The target is a methyltransferase from Streptomyces: MAQTHPVPSGAGTLLLCRLLEWLPDEDAVLTLAEAAAAIPADGALVLVEQVEAADPDDIDAALHHLRLTAAFGSGLRSVKDVTALAERAGLTVRAGRDVGWDHRLWVLAPTA

The starting design is a minibinder of 77 residues: GEIEFQLGDLRIKFTAEYVVEPRLIRIRPVNETVEVTLDGRRYRGRPYEAYQFLDENGNPDDPFVFMFVLEEIPDDQ

Backbone model:
Amino acid sequence: MAQTHPVPSGAGTLLLCRLLEWLPDEDAVLTLAEAAAAIPADGALVLVEQVEAADPDDIDAALHHLRLTAAFGSGLRSVKDVTALAERAGLTVRAGRDVGWDHRLWVLAPTA
Amino acid sequence: GEIEFQLGDLRIKFTAEYVVEPRLIRIRPVNETVEVTLDGRRYRGRPYEAYQFLDENGNPDDPFVFMFVLEEIPDDQ
Repeated sequence: MAQTHPVPSGAGTLLLCRLLEWLPDEDAVLTLAEAAAAIPADGALVLVEQVEAADPDDIDAALHHLRLTAAFGSGLRSVKDVTALAERAGLTVRAGRDVGWDHRLWVLAPTA
Repeated sequence: GEIEFQLGDLRIKFTAEYVVEPRLIRIRPVNETVEVTLDGRRYRGRPYEAYQFLDENGNPDDPFVFMFVLEEIPDDQ
């Protein structure tokens, strides 16, 4: 059963770390939309995700991506693709930066 | 045990016990508010869920998955 990961309500800020890579796109959008609804209009969602490896020869990243795809129908995404999922979910990027080890941090806010 | 996780200026530090379940290790904070620092701001964090998936050999798959509820601690002046 394709299902969103439940999120707490009433939070001013919510941190999600490394969750979306385990979810196919439609489940990721539903989870992000639930997070957007759970935070107040002036709140934030801090999202940290492993993105596609910058080094095309990174075997461990390639195997991780393949494992995710085979087991869950998901995978590692580009920065652009994660951003697009967030925008589809009703979130707007307030900030973004690389934080090492092919991880990127986004600060997202509900779209007005 | 003590857990410290850092990516850039995101720092998360707390004490937790590990609970082994069939496909994951659940991380349960022990009587503490989780300390989170991001962008020079300090947050009191309550973990909602934290875990590591296990690989086919039963070993923790690195890194952790986190979902925290954060409450910003007001700056001193």

The site centres on the target strand running from T13 to C17. Strand 6 of the binder lies alongside it, with binder F66, F68 and L70 making backbone hydrogen bonds to target C17, L15 and T13, respectively. Around this pairing lie the target's N-terminal loop (H5, V7, P8), its R18 and L19, a patch formed by its V99, W101 and H103, and helices bearing its W22, H64 and R67.

All structures here are computed, and each shift in binding reflects how a structure prediction model rates that variant's interface, not a measurement. Each design changes the incumbent, the best binder so far.

What happens when the starting design receives E49L in strand 5 and L70S in strand 6?

Prediction: The pair is predicted to diminish binding, so the starting design remains the incumbent. Originally, binder E49 hydrogen-bonds to target H5, and binder L70 rests against target T13 and L15. Leucine cannot make that side-chain bond and serine offers little nonpolar surface. Either could matter, but the variant cannot be placed reliably.

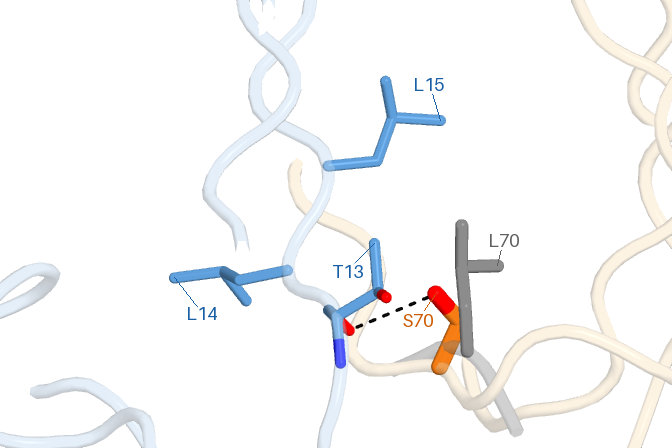
L70S is shown with the old side chain gray, the new one orange, and target T13, L14 and L15 blue. These views use one predicted model apiece and draw its polar contacts as dashes; the text follows the consensus of the predictions, so the two can differ.

How does the loop change E56D fare?

Prediction: Predicted affinity is about the same, and the incumbent stays. Binder E56 only grazes target R67, and the shorter aspartate has no lasting contact, suggesting that this touch contributes little.

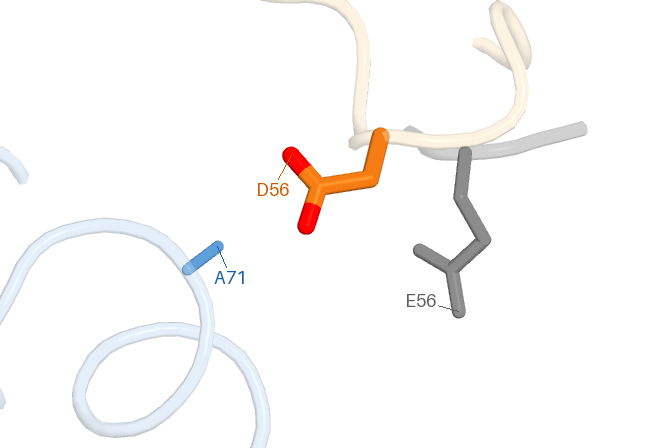
E56D is shown near target A71, with the old binder laid onto the new pose.

What follows from F66I and M67H together in strand 6?

Prediction: Predicted affinity is lower, and both are dropped. In the incumbent, binder F66 pairs with and covers target C17, while binder M67 meets target V7 and L16. A polar histidine may suit those nonpolar neighbours poorly, but the variant's placement is uncertain and neither change is isolated.

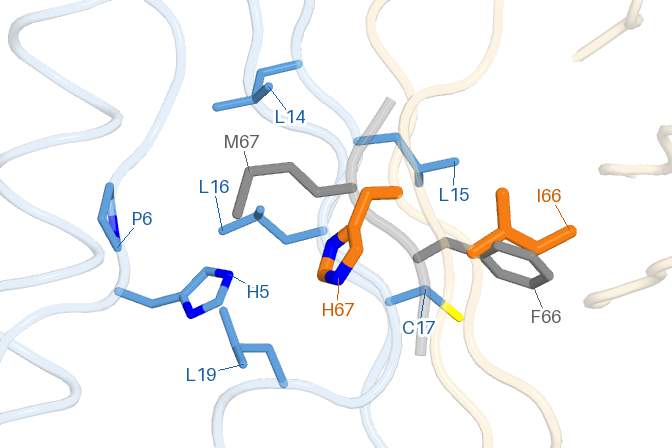
F66I and M67H are laid onto the earlier design's pose, near target residues including L15, L16 and C17.

What does F5Y do in strand 1?

Prediction: Modelled binding holds level, so F5 stays. Both rings lie against target C17, and the added hydroxyl finds no new partner.

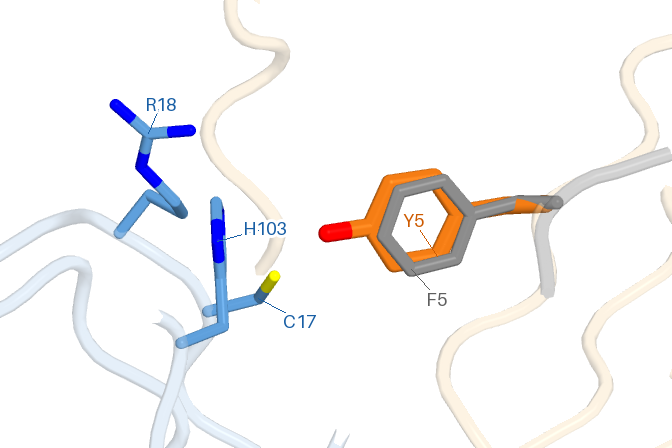
F5Y is shown with target C17, R18 and H103.

How does binding respond to P63R in a loop and V69A in strand 6?

Prediction: Together they are predicted to boost binding, making a new incumbent. Binder R63 keeps the proline's contact with target R18, reaches target H64, and hydrogen-bonds to target Q50 and H64. Binder A69 retains target P8 but gives up target A11. Elsewhere, binder Y51 meets target L19, and binder D39 loses its salt bridge to target R97. Arginine's long reach and hydrogen-bond donors plausibly explain the gain, although the two changes are not tested separately.

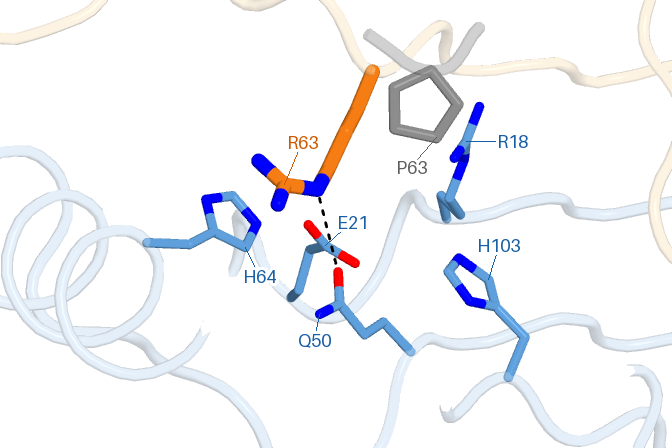
P63R is shown with target R18, E21, Q50, H64 and H103.

What is the effect of F5I in strand 1?

Prediction: Expected affinity hardly moves, and the incumbent stands. Binder F5 touches target C17 and R18, whereas isoleucine holds neither. Meanwhile, binder L10, I12 and D39 engage target L105, L15 and R97, respectively, and binder Y51 leaves target L19. These shifts may offset the missing ring.

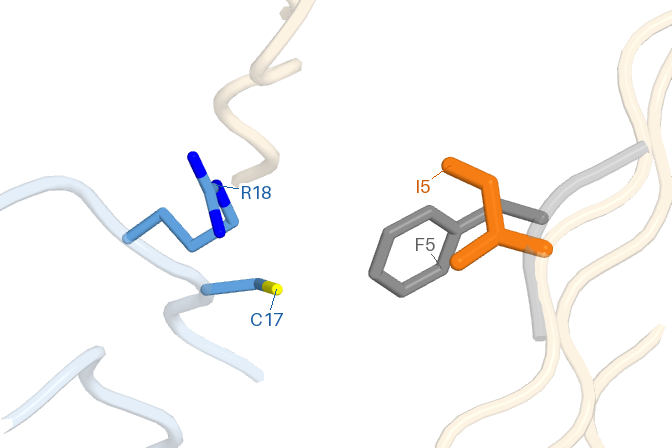
F5I is shown with target C17 and R18.

What comes of V65F in strand 6?

Prediction: This change is predicted to diminish binding and is discarded. Binder V65 nestles against target R18 and L19. A phenyl ring may be too bulky there, though the variant yields no dependable pose to confirm it.

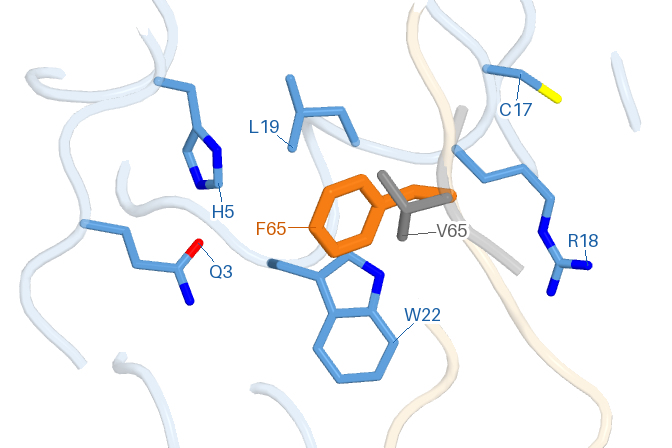
V65F is shown with target residues including C17, R18, L19 and W22.

How does Y48I in strand 5 compare with the incumbent?

Prediction: Predicted affinity is higher, and I48 is carried forward. The tyrosine leans on target P8, while isoleucine only brushes target L14. The contacts do not explain the gain, though a smaller, beta-branched side chain may suit this strand.

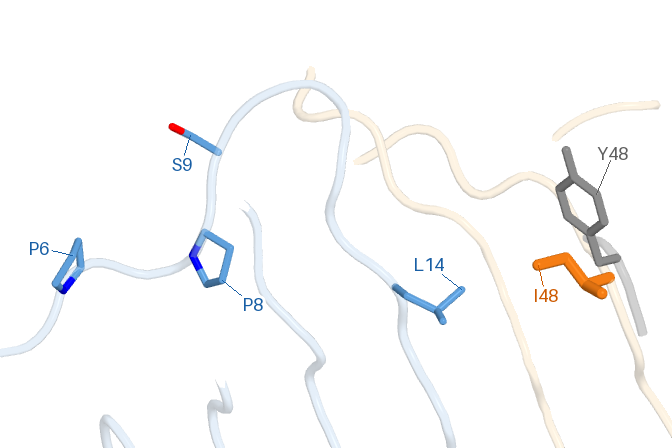
Y48I is shown with target P6, P8, S9 and L14.

What happens with Y43V, also in strand 5?

Prediction: Predicted affinity is lower, so Y43 stays. The tyrosine contacts target V7, whereas valine meets target S9. Binder L38 and R41 also engage target S9, and binder D39 hydrogen-bonds to the backbone of target V7, but binder F68 loses its packing against target L15. The new loop contacts may be a poor trade for that nonpolar packing.

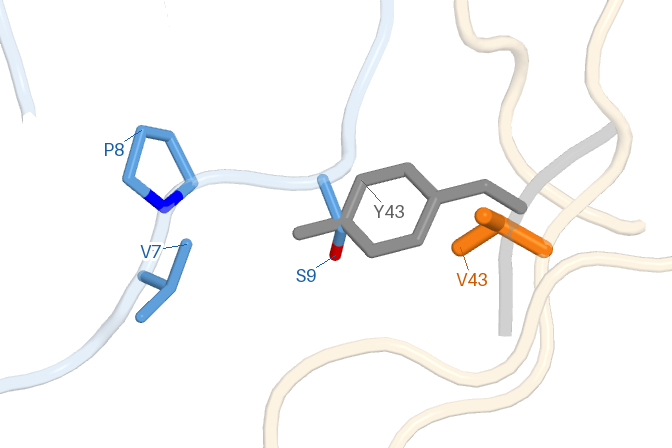
Y43V is shown with target V7, P8 and S9.

What does M67A do in strand 6?

Prediction: Computed binding is essentially unchanged, and M67 stays. Methionine sits against target L16, while alanine merely skims target L15 and L16. Binder I48 gains contact with target P8, and binder F64 gains a backbone hydrogen bond to target R18, perhaps compensating.

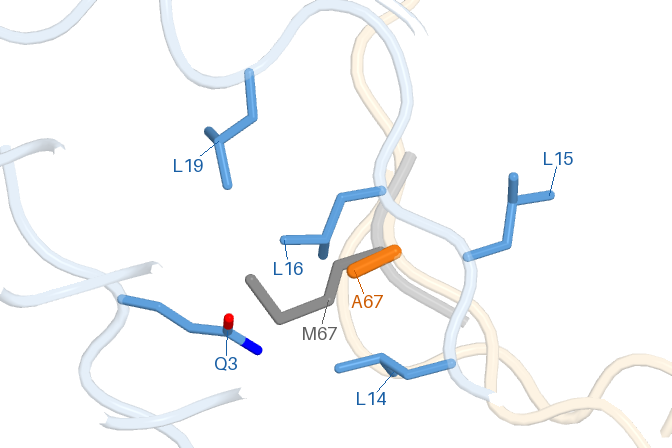
M67A is shown with target residues including L14, L15 and L16.

How does the loop change F53P fare?

Prediction: It is predicted to boost binding and joins the incumbent. Phenylalanine touches target W22 and F72, and proline keeps only W22. Binder R23 also leaves target F72, and binder D61 leaves target W22. These losses do not account for the gain, but proline may hold the loop in a favorable shape.

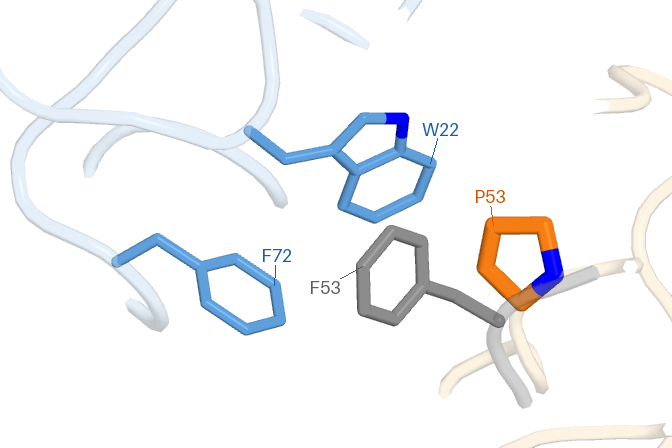
F53P is shown with target W22 and F72.

What follows from R46A in strand 5?

Prediction: The design has lower predicted affinity and is set aside. Binder R46 lies against target P8, a contact alanine cannot sustain. Binder I12, L38 and I48 pick up target L15, L105 and V7, respectively, but binder L70 loses target L15. The losses apparently outweigh the additions.

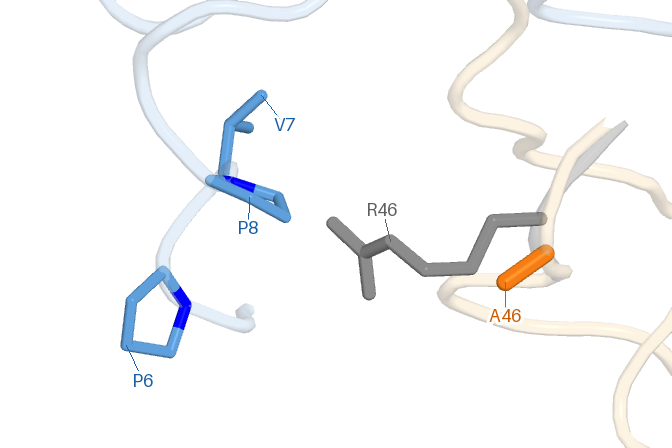
R46A is shown with target P6, V7 and P8.

What is the effect of F68L in strand 6?

Prediction: Predicted affinity is higher, and this design becomes the incumbent. Both residues make a backbone hydrogen bond with target L15 and press against it. The contacts do not distinguish them, but the smaller leucine may fit more comfortably beside the paired strands.

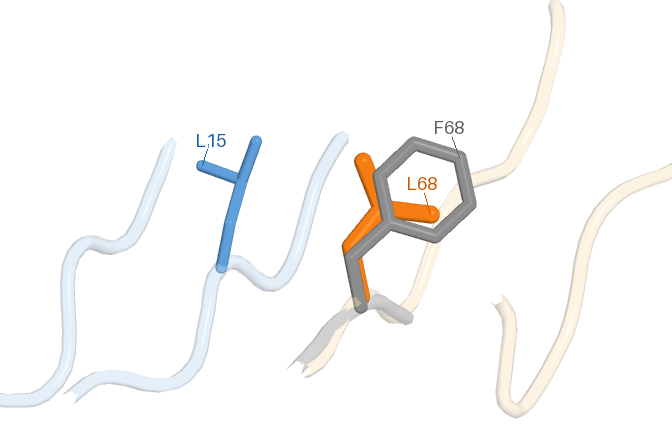
F68L is shown with target L15.

How does binding respond to L24N in strand 3 and D62A in a loop?

Prediction: The combination is predicted to diminish binding, and neither is kept. Binder position 24 has no stable target contact either way. Alanine loses binder D62's faint touch on target R18, while binder L38 gains target L105. Removing a negative charge near that arginine, or unsettling the binder's strand, could be responsible; the contacts leave this open.

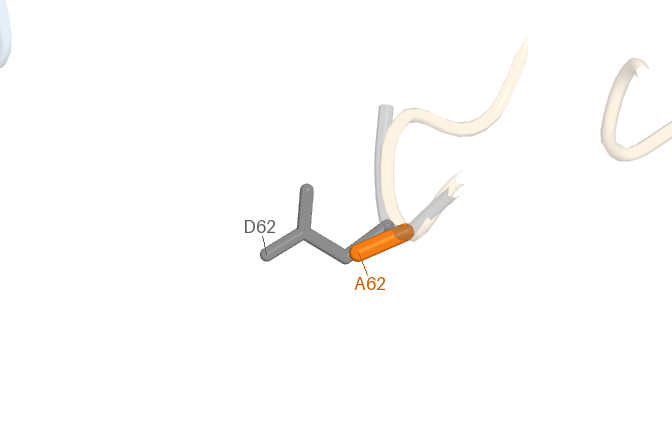
D62A is shown with no target residue close enough to draw.

What comes of I3Q in strand 1?

Prediction: The change is predicted to boost binding and is carried forward. Neither residue holds on to the target. Binder L38 gains target L105 and binder I48 gains target V7, but both contacts also appear with R46A, so they do not by themselves explain the result.

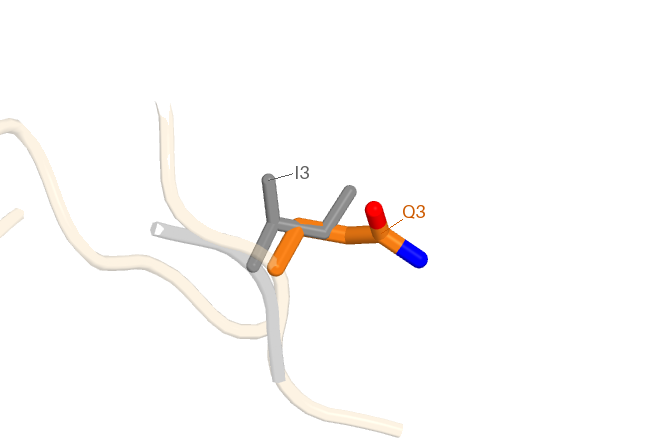
I3Q is shown with no target residue close enough to draw.

What does K13R do in strand 2?

Prediction: Predicted affinity stays about level, and K13 remains. The positive charge is preserved, and neither side chain consistently reaches the target.

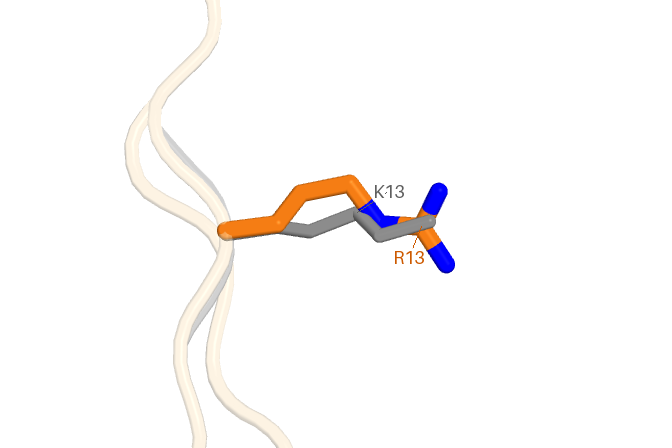
K13R is shown with no target residue close enough to draw.

How does the loop change F64P compare with the incumbent?

Prediction: Modelled binding is much the same, so F64 stays. Either residue only brushes target C17 and R18, and a new contact between binder M67 and target H5 brings no evident advantage.

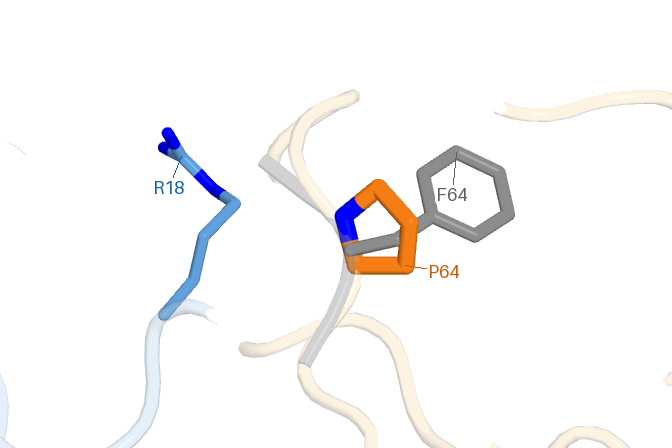
F64P is shown with target R18.

What happens with D75P in the binder's C-terminal loop?

Prediction: Expected affinity is about equal, and the incumbent stands. Neither aspartate nor proline has a persistent partner on the target.

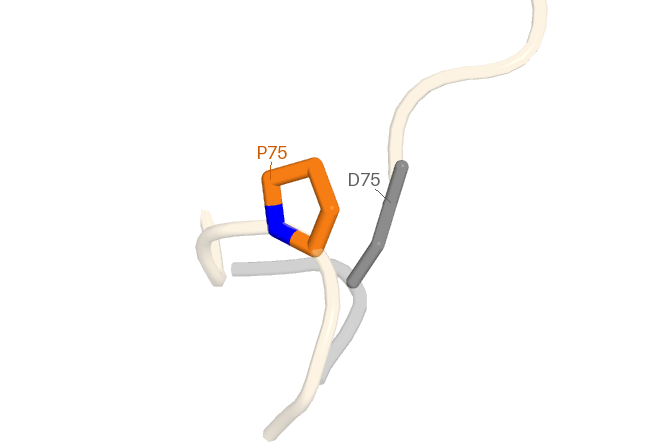
D75P is shown with no target residue close enough to draw.

The best design overall carries I3Q, Y48I, F53P, P63R, F68L and V69A: GEQEFQLGDLRIKFTAEYVVEPRLIRIRPVNETVEVTLDGRRYRGRPIEAYQPLDENGNPDDRFVFMLALEEIPDDQ

Its predicted binding is far better than the starting design's, and its interface is modelled with confidence.

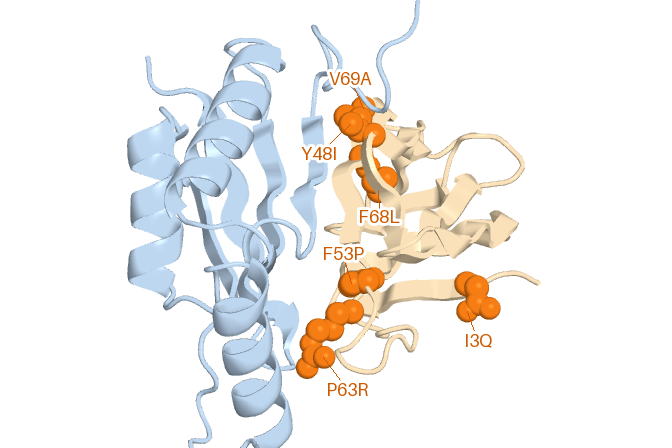
The whole final complex is shown with the target pale blue, the binder pale orange, and side chains that differ from the start as orange spheres.

For this target, the predictions favor a binder strand whose positions 66, 68 and 70 pair through the backbone with target C17, L15 and T13. Nonpolar side chains suit this strand: valine rather than phenylalanine at 65, leucine rather than phenylalanine at 68, and methionine or alanine at 67. Around it, they favor isoleucine at binder 48 beside target P6 to P8, and proline at binder 53 against target W22. Arginine at binder 63, tested only together with alanine at 69, supplies hydrogen bonds to target Q50 and H64.

Other contacts in the final model come from positions never varied. Binder L7 covers target V99, W101 and H103, binder G8 pairs with the backbone of target V99, and binder L38 meets target V46 and L105. Binder D9 and D61 form salt bridges with target R97 and R67, respectively.

The predictions disfavor shortening binder Y43 to valine or R46 to alanine, each of which also costs strand 6 some packing against target L15. They likewise argue against the pairs E49L with L70S, F66I with M67H, and L24N with D62A, without showing which member of each pair to avoid.